# Side-chain preferences of a minibinder against a bacterial chemotaxis protein

A phenylalanine projects from one helix of the target, a bacterial chemotaxis protein, amid aliphatic side chains and close to several acidic ones. This largely helical surface is the site for an 89-residue minibinder. All structures here, and all judgements of whether binding improves, weakens or holds, come from computation rather than measurement.

Target sequence: MTDENRKIWERISSYAEEALKDIDPQKTQVSVQLDALRPVMNEIAAEKGMSLEDVFILYMDLASEAAVEAEAKFQAEMGEEGQGFSGRANSL

Starting binder sequence: SRRRELERKLREIERLLREFARLIEESGSARAVSRESVERLKRLVAEVLLEDPELADEVGRIFRAAMRSPAGRAIYRMMGGPFNFANAN

Modelled complex:
């Protein structure tokens, strides 16, 4: 992830964390979650000369990169052979 | 009409998801789905999500159903599903 893209990712993610902090995402419609993020995505679109759609697609790409990085780090930490997921989770 | 256009895009999303799942299941690899096809799906999803809240919620339901299979989960990951758009709700 480039430095510019990391700044974009962190900006949207920080905005989302605050805007959605009191919402249970499993009980909140996708449309409501998306509406909470429109302001920051519109700002980035204007600043970068991108369409809102392009900003949203970029965010999806960055979220995929972040998820892959987090999964790889987790698997490296689990490489000591924690037998059974619940056993290791309970010790933390 | 705008609503009819978005509903057509929603049906195309469904068709692409079924085609991608078939390709992955037949080959055993998510690489069977071309990068261009994934980008087309991303753009269709973005267009529907950003313009119509009811259809955005329908996209969420479609992806949730697709994620019941390993192929669907691979597709969702390729799409970067960062918002729980396809959560179990």
């Amino acid at each position: 992830m480039t430095d510019e893209n990391r700044k974009i990712w962190e900006r949207i993610s920080s905005y989302a964390e605050e805007a959605l902090k009191d919402i249970d995402p499993q009980k909140t419609q996708v449309s409501v979650q998306l509406d909470a993020l429109r302001p920051v995505m519109n700002e980035i679109a204007a600043e970068k000369g991108m369409s809102l759609e392009d900003v949203f697609i970029l965010y999806m790409d960055l979220a995929s990169e972040a998820a892959v990085e987090a999964e790889a780090k987790f698997q490296a930490e689990m490489g000591e052979e924690g037998q059974g997921f619940s056993g290791r989770a309970n010790s933390l | 009409s705008r609503r009819r256009e978005l509903e057509r895009k929603l049906r195309e999303i469904e068709r692409l998801l079924r085609e991608f799942a078939r390709l992955i299941e037949e080959s055993g690899s998510a690489r069977a789905v071309s990068r261009e096809s994934v980008e087309r799906l991303k753009r269709l999803v973005a267009e529907v999500l950003l313009e119509d809240p009811e259809l955005a919620d329908e996209v969420g339901r479609i992806f949730r159903a697709a994620m019941r299979s390993p192929a669907g989960r691979a597709i969702y990951r390729m799409m970067g599903g960062p918002f729980n758009f396809a959560n179990a709700n």

The binder's second helix lies across target Phe56 and Ile57, its third meets target Gln29 to Ser31, and its fourth leads into a C-terminal loop that also touches the site. Each variant is built on, and compared with, the working design, meaning the best so far. Replacements are carried forward only where stated.

## The second helix and its flanking contacts

With alanine in place of Arg43 and arginine in place of Leu49, the first variant scores far below the starting design. Originally, Arg43 forms a salt bridge with target Asp54 and leans on Ile57, while Leu49 rests against target Phe56. The variant has no reliable pose. Losing an ion pair and pushing a charge onto a hydrophobic patch are both plausible causes.

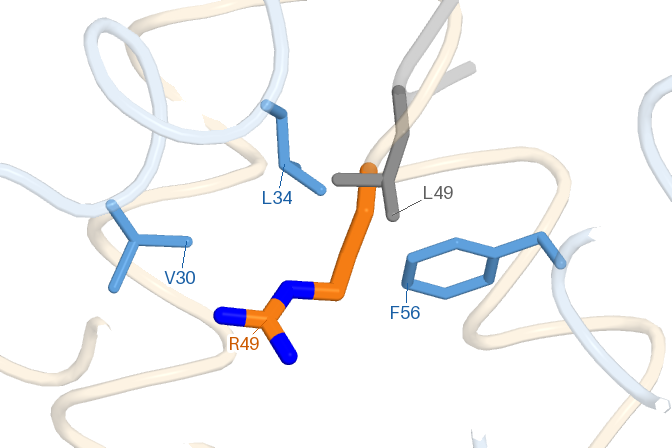
Arginine in place of Leu49, with the old side chain gray, the new one orange, and target Val30, Leu34 and Phe56 blue. These views use one predicted model apiece and draw its polar contacts as dashes; only those that persist from model to model count as bonds in the text.

Glutamate in place of Ala46, together with glycine in place of Phe83, also falls far below the working design. Ala46 fits against target Phe56 and Ile57, and the binder's loop residue Phe83 covers target Leu37 and Phe56. No dependable complex emerges, perhaps because glutamate crowds a nonpolar contact, glycine leaves one bare, or both.

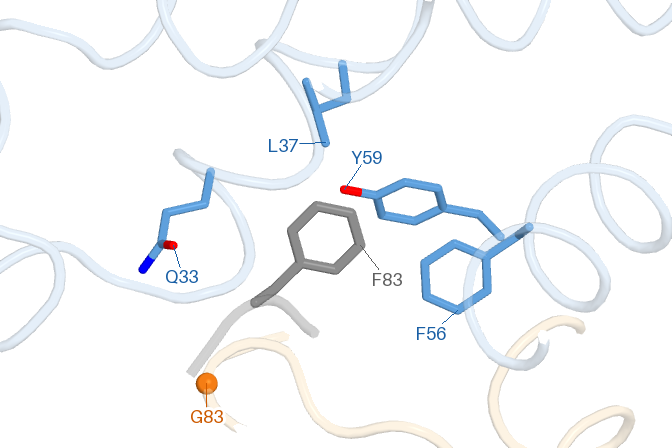
Glycine in place of Phe83, laid onto the earlier pose, with target Gln33, Leu37, Phe56 and Tyr59.

A variant carrying glycine in place of Leu49 and methionine in place of Asp57 scores far below the working design, and its placement is uncertain. Glycine gives up the side chain that meets target Phe56 and tends to destabilize helices. Methionine cannot reproduce the hydrogen bonds from Asp57, on the third helix, to target Ser31 and the backbone of Val30 and Ser31. Either loss could be responsible.

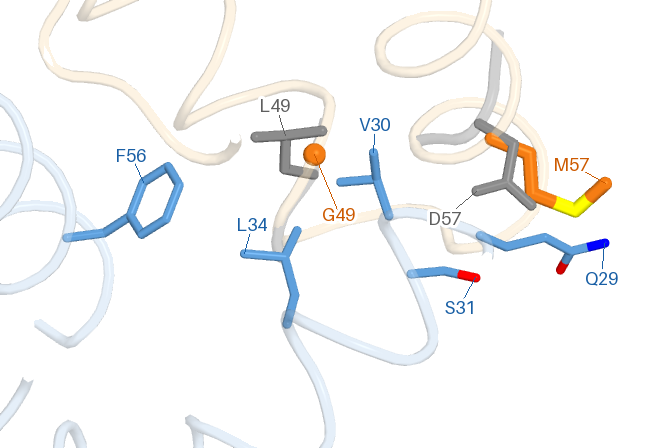
Methionine in place of Asp57 and glycine in place of Leu49, with target Gln29, Val30, Ser31, Leu34 and Phe56.

Threonine in place of Asp57 and isoleucine in place of Phe85 put the next variant below the working design. The pose shifts, and threonine hydrogen-bonds to target Gln29 without keeping the bonds to Val30 and Ser31. In the binder's loop, isoleucine only grazes target Val30, where phenylalanine packs, and Met60. A new contact between binder Asn87 and target Gln26 apparently does not compensate.

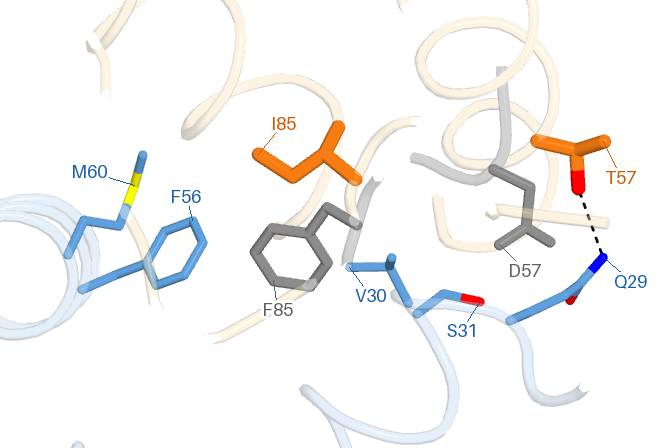
Threonine in place of Asp57 and isoleucine in place of Phe85, with target Gln29, Val30, Ser31, Phe56 and Met60.

Combining glutamate in place of Leu50 with phenylalanine in place of Gly80 gives a score far below the working design. Leu50 nestles among target Leu34, Leu52 and Glu53, whereas Gly80 merely skirts target Met60, Ala63 and Ser64. A carboxylate beside Glu53 seems unfavorable, but without a trustworthy pose its effect cannot be separated from that of the added ring.

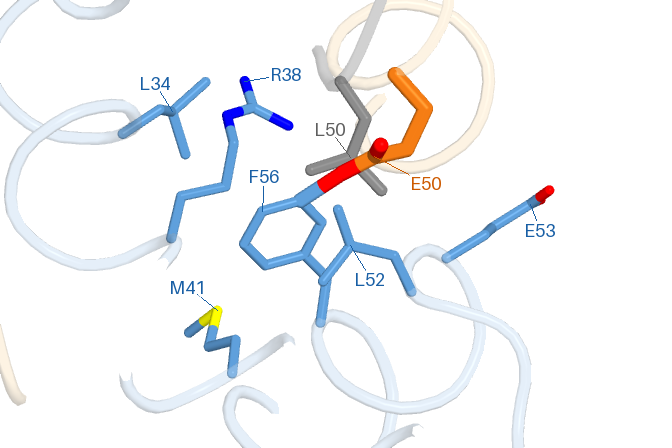
Glutamate in place of Leu50, with target Leu34, Arg38, Leu52, Glu53 and Phe56.

Histidine in place of Gly80 and tyrosine in place of Asn87 leave the score about level with the working design. Histidine touches and hydrogen-bonds to target Ser64, and tyrosine brushes target Pro25 and Gln33, where asparagine has no steady partner. As the pose shifts, target Leu34 trades binder Leu50 for Leu49, and target Phe56 loses binder Phe83. The gains and losses may cancel.

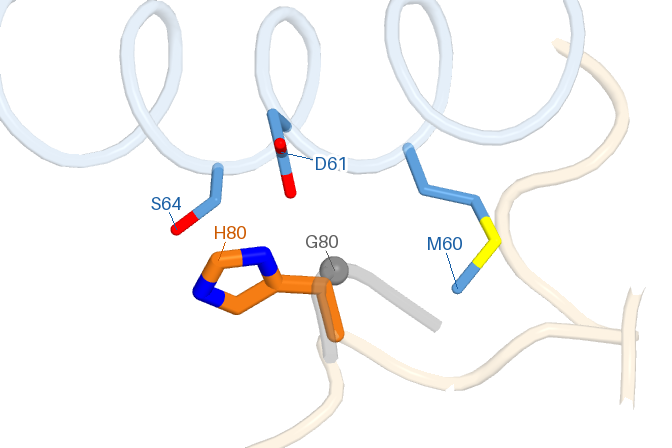
Histidine in place of Gly80, with target Met60, Asp61 and Ser64.

With methionine in place of Leu49, the variant scores above the working design and succeeds it. Leucine meets target Phe56, while methionine keeps that contact and extends to Leu34. Its longer, flexible, nonpolar chain probably fills this patch more completely. That reading also fits the poor results with arginine and glycine here, although neither is tested alone.

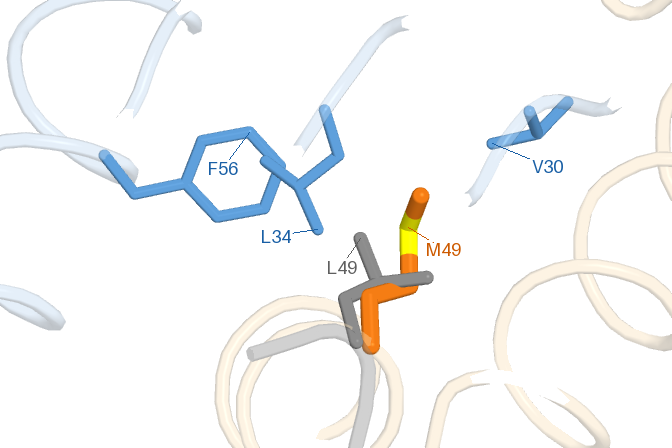
Methionine in place of Leu49, with target Val30, Leu34 and Phe56.

## The third helix and the adjoining hydrophobic patch

Isoleucine in place of Ala56, paired with threonine in place of Ala86, scores far below the new working design. Isoleucine presses on target Val30 and Ser31, which alanine scarcely reaches, and binder position 86 moves from target Pro25 to Leu20. In the shifted pose, binder Asp57 loses its hydrogen bonds to the target backbone. The extra bulk may therefore add packing at the expense of more valuable polar contacts.

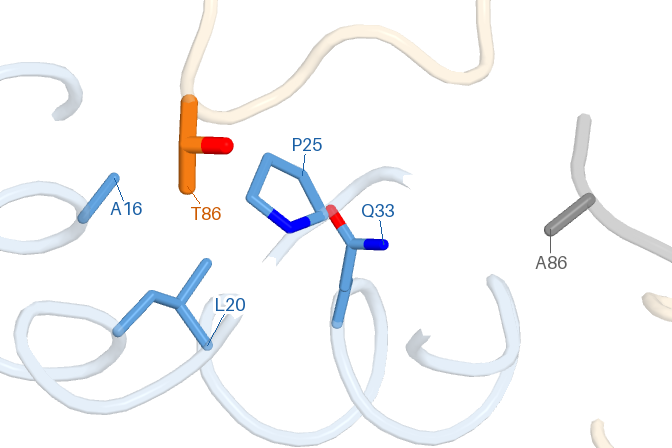
Threonine in place of Ala86, the old binder laid onto the new pose, with target Ala16, Leu20, Pro25 and Gln33.

The variant with serine in place of Asp57 and valine in place of Arg77 comes in below the working design. Serine retains a hydrogen bond to target Ser31 but loses those to Gln29 and the backbone. On the fourth helix, valine lacks the bond that the Arg77 backbone makes to target Ser64. Binder Phe85 and Ala86 gain contacts, seemingly too little to offset these polar losses.

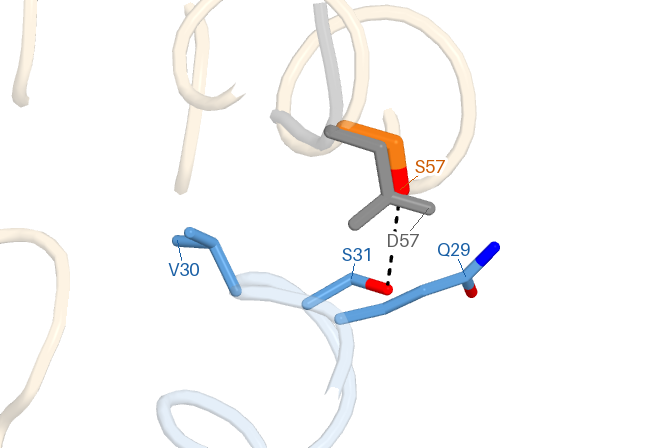
Serine in place of Asp57, with target Gln29, Val30 and Ser31.

Glycine in place of Arg64 and leucine in place of Phe83 score roughly on a par with the working design. Arg64 has only a glancing contact with target Gln26 to lose, and in this background neither residue at binder position 83 holds the target steadily. That may explain the indifference, although the pose moves and binder Arg77 loses its bond to target Ser64.

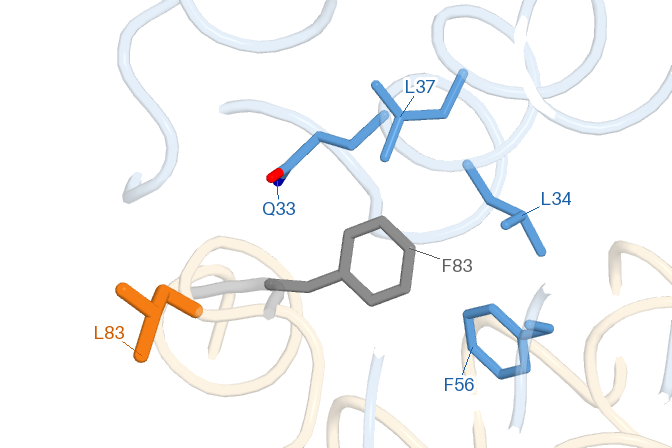
Leucine in place of Phe83, with target Gln33, Leu34, Leu37 and Phe56.

On its own, glutamate in place of Leu50 scores far below the working design. Glutamate still lies against target Leu52 and Glu53, but the packing with Leu34 and Phe56 and the backbone hydrogen bond to Arg38 disappear. It bonds to the backbone of Glu53 while approaching that residue's negative charge. Lost hydrophobic contact and repulsion probably outweigh both this bond and a new salt bridge from binder Arg43 to target Glu53.

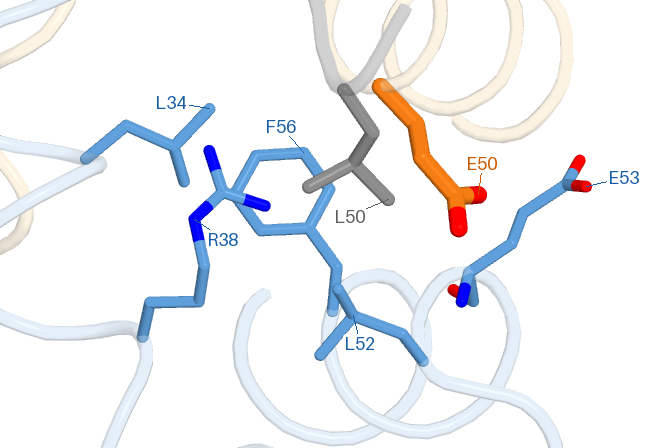
Glutamate in place of Leu50, with target Leu34, Arg38, Leu52, Glu53 and Phe56.

## The loop before the second helix

Leucine in place of Ala30 scores about the same as the working design. Alanine lightly touches Leu92 at the target's C-terminus, and leucine finds no lasting partner. A larger hydrophobic group presumably offers little where it has no surface to cover.

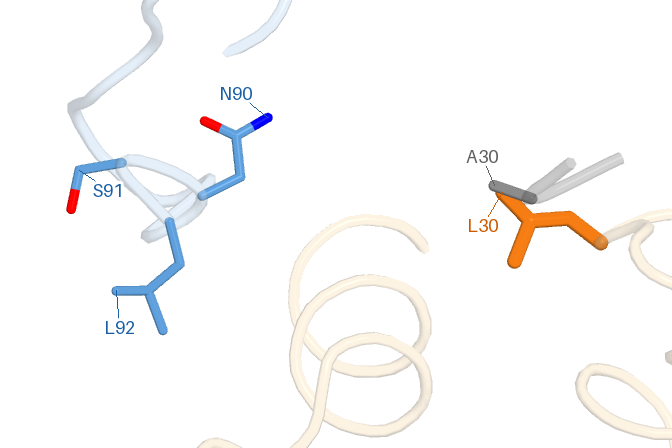
Leucine in place of Ala30, with target Asn90, Ser91 and Leu92.

With serine in place of Gly28, the score is again essentially unchanged. Neither residue makes a steady contact with the target, which suggests that this binder loop lies outside the effective interface.

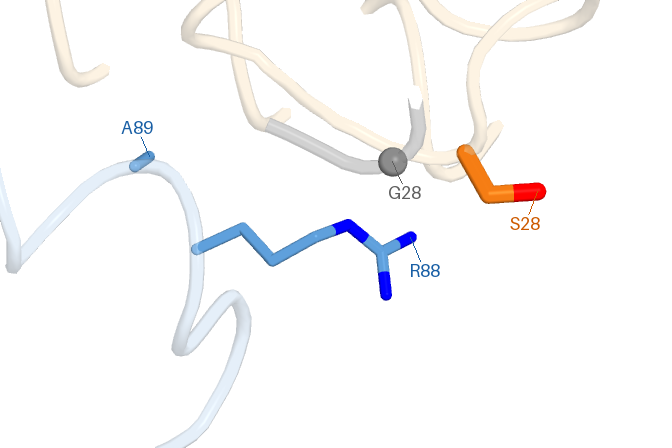
Serine in place of Gly28, with target Arg88 and Ala89.

## The C-terminal loop and the second helix

Leucine in place of Phe83 and proline in place of Asn87 lift the score above the working design, and both are carried forward. Leucine brushes target Val30 and Gln33, where phenylalanine has no stable contact. Proline exchanges asparagine's faint touch on target Gln26 for packing against Ala16 and Glu17. Binder Lys42, Phe85 and Ala86 also gain contacts with target Ile57, Phe56 and Leu20, respectively. Proline may usefully stiffen the loop, since the earlier Leu83 variant shows no gain, but neither replacement is isolated.

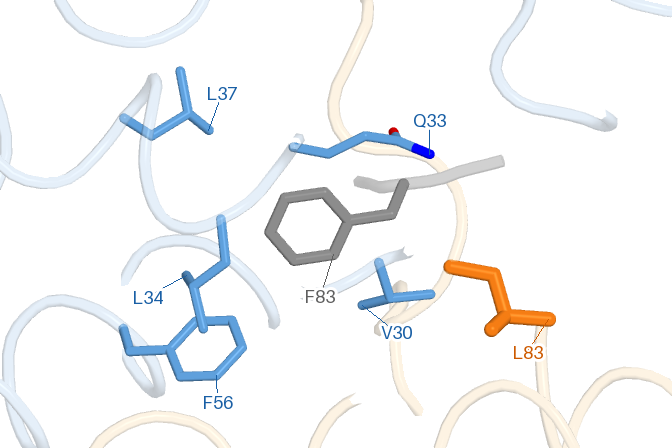
Leucine in place of Phe83, with target Val30, Gln33, Leu34, Leu37 and Phe56.

A variant with arginine in place of Lys42 and methionine in place of Phe85 scores above the working design and takes over that role. Arginine preserves lysine's salt bridge to target Asp61 and its contacts with Ile57 and Met60, and also packs against Asp61. Methionine keeps only target Val30 from phenylalanine's broad footprint, which includes Gln33, Leu34, Leu37 and Phe56.

Elsewhere, binder Pro82 settles onto target Tyr59 and Met60, and binder Leu83 onto target Gln33, while the loop releases target Ala16 and Leu20. Binder Glu39 also no longer sits near the like charge of target Asp61. The gain could reflect arginine's broader charged group, the reseated loop or reduced repulsion.

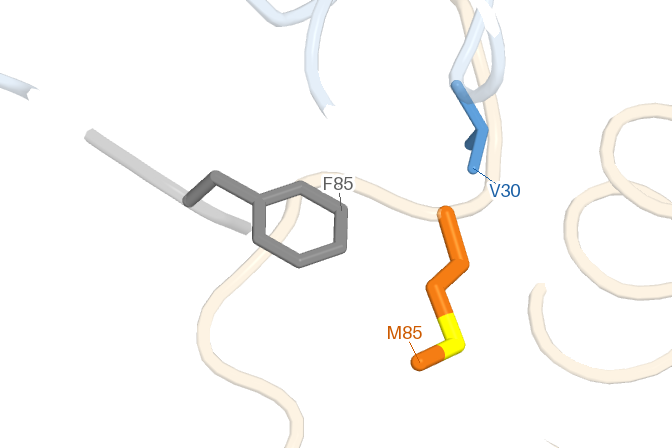
Methionine in place of Phe85, the old binder laid onto the new pose, with target Val30.

Arginine in place of Ala46 and glutamine in place of Pro87 send the score far below the working design. No reliable pose results. Pro87 by now only grazes target Gln26, whereas Ala46 sits against target Phe56 and Ile57. Long residues of either charge at binder position 46 thus accompany large losses, suggesting a tight nonpolar space, though a loosened loop may contribute.

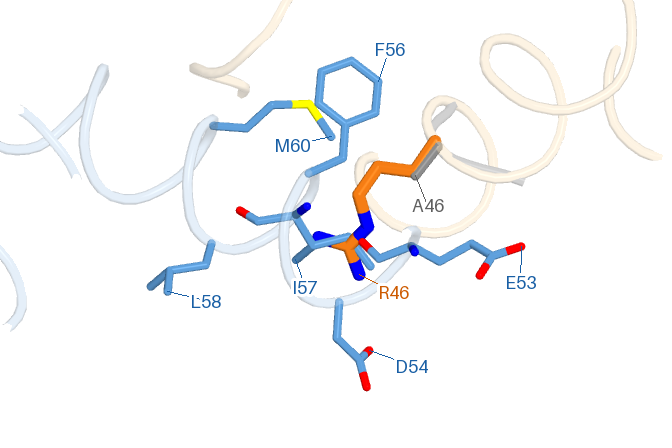
Arginine in place of Ala46, laid onto the earlier pose, with target Glu53, Asp54, Phe56, Ile57 and Met60.

Aspartate in place of Asn84 scores about level with the working design. Both residues rest on target Pro25 and hydrogen-bond through their backbone to target Gln33. Their shapes are similar and the bond does not use the side chain, which probably explains why the charge is tolerated.

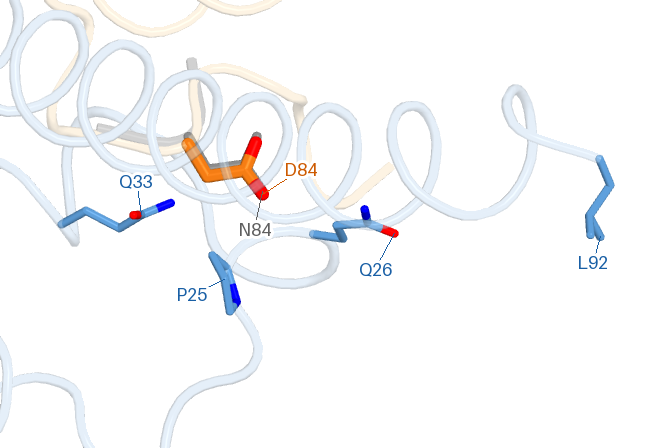
Aspartate in place of Asn84, with target Pro25, Gln26, Gln33 and Leu92.

With lysine in place of Arg42 and valine in place of Leu50, the variant scores far below the working design. Lysine keeps the salt bridge and adds a hydrogen bond to target Ser64, but stops packing against Ile57 and Asp61. Valine, shorter and less suited to a helix, loses target Leu34. Binder Glu39 and Glu51 approach the like charges of target Asp61 and Glu53, and binder Arg77 and Leu83 lose contacts. The penalty may be shared among these changes.

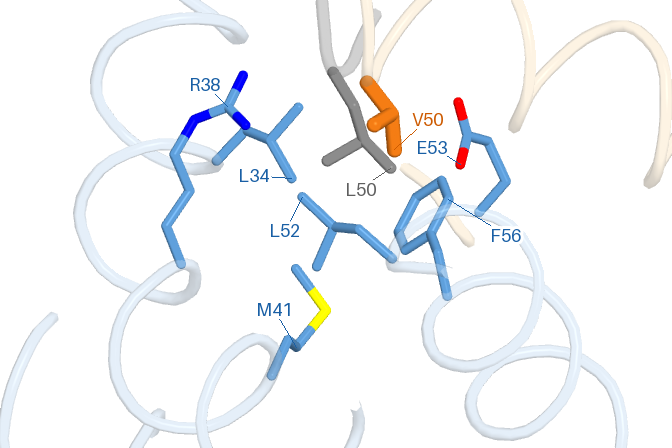
Valine in place of Leu50, with target Leu34, Arg38, Leu52, Glu53 and Phe56.

## The interface as a whole

The best design carries Arg42, Met49, Leu83, Met85 and Pro87. It scores far above the starting design, and its interface is predicted with confidence.

Its sequence is: SRRRELERKLREIERLLREFARLIEESGSARAVSRESVERLRRLVAEVMLEDPELADEVGRIFRAAMRSPAGRAIYRMMGGPLNMAPAN

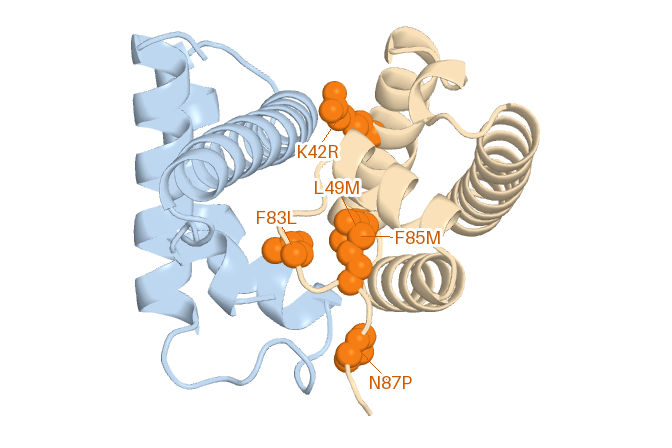
The whole final complex, with the target pale blue, the binder pale orange, and side chains that differ from the start as orange spheres.

The predictions favor a binder whose second helix presents a closely fitted nonpolar face to target Leu34, Phe56 and Ile57: a small alanine at position 46, a flexible methionine at 49 and a leucine at 50. Beside this face, they favor arginines at binder positions 42 and 43, which pair with target Asp61 and Asp54 while lying against Ile57. On the third helix, the preferred arrangement is an aspartate at 57, hydrogen-bonded to target Val30 and Ser31, with a small neighbor at 56.

The binder's C-terminal loop is more adaptable, and does best with nonpolar Pro82, Leu83 and Met85 against the target and a proline at 87. Most of these preferences rest on paired replacements, and those at 49 and 50 have the most direct support. For predicted binding, the things to avoid are charge at binder positions 46, 49 and 50, shorter side chains at 49 and 50, and any change that pulls Asp57 from the target backbone.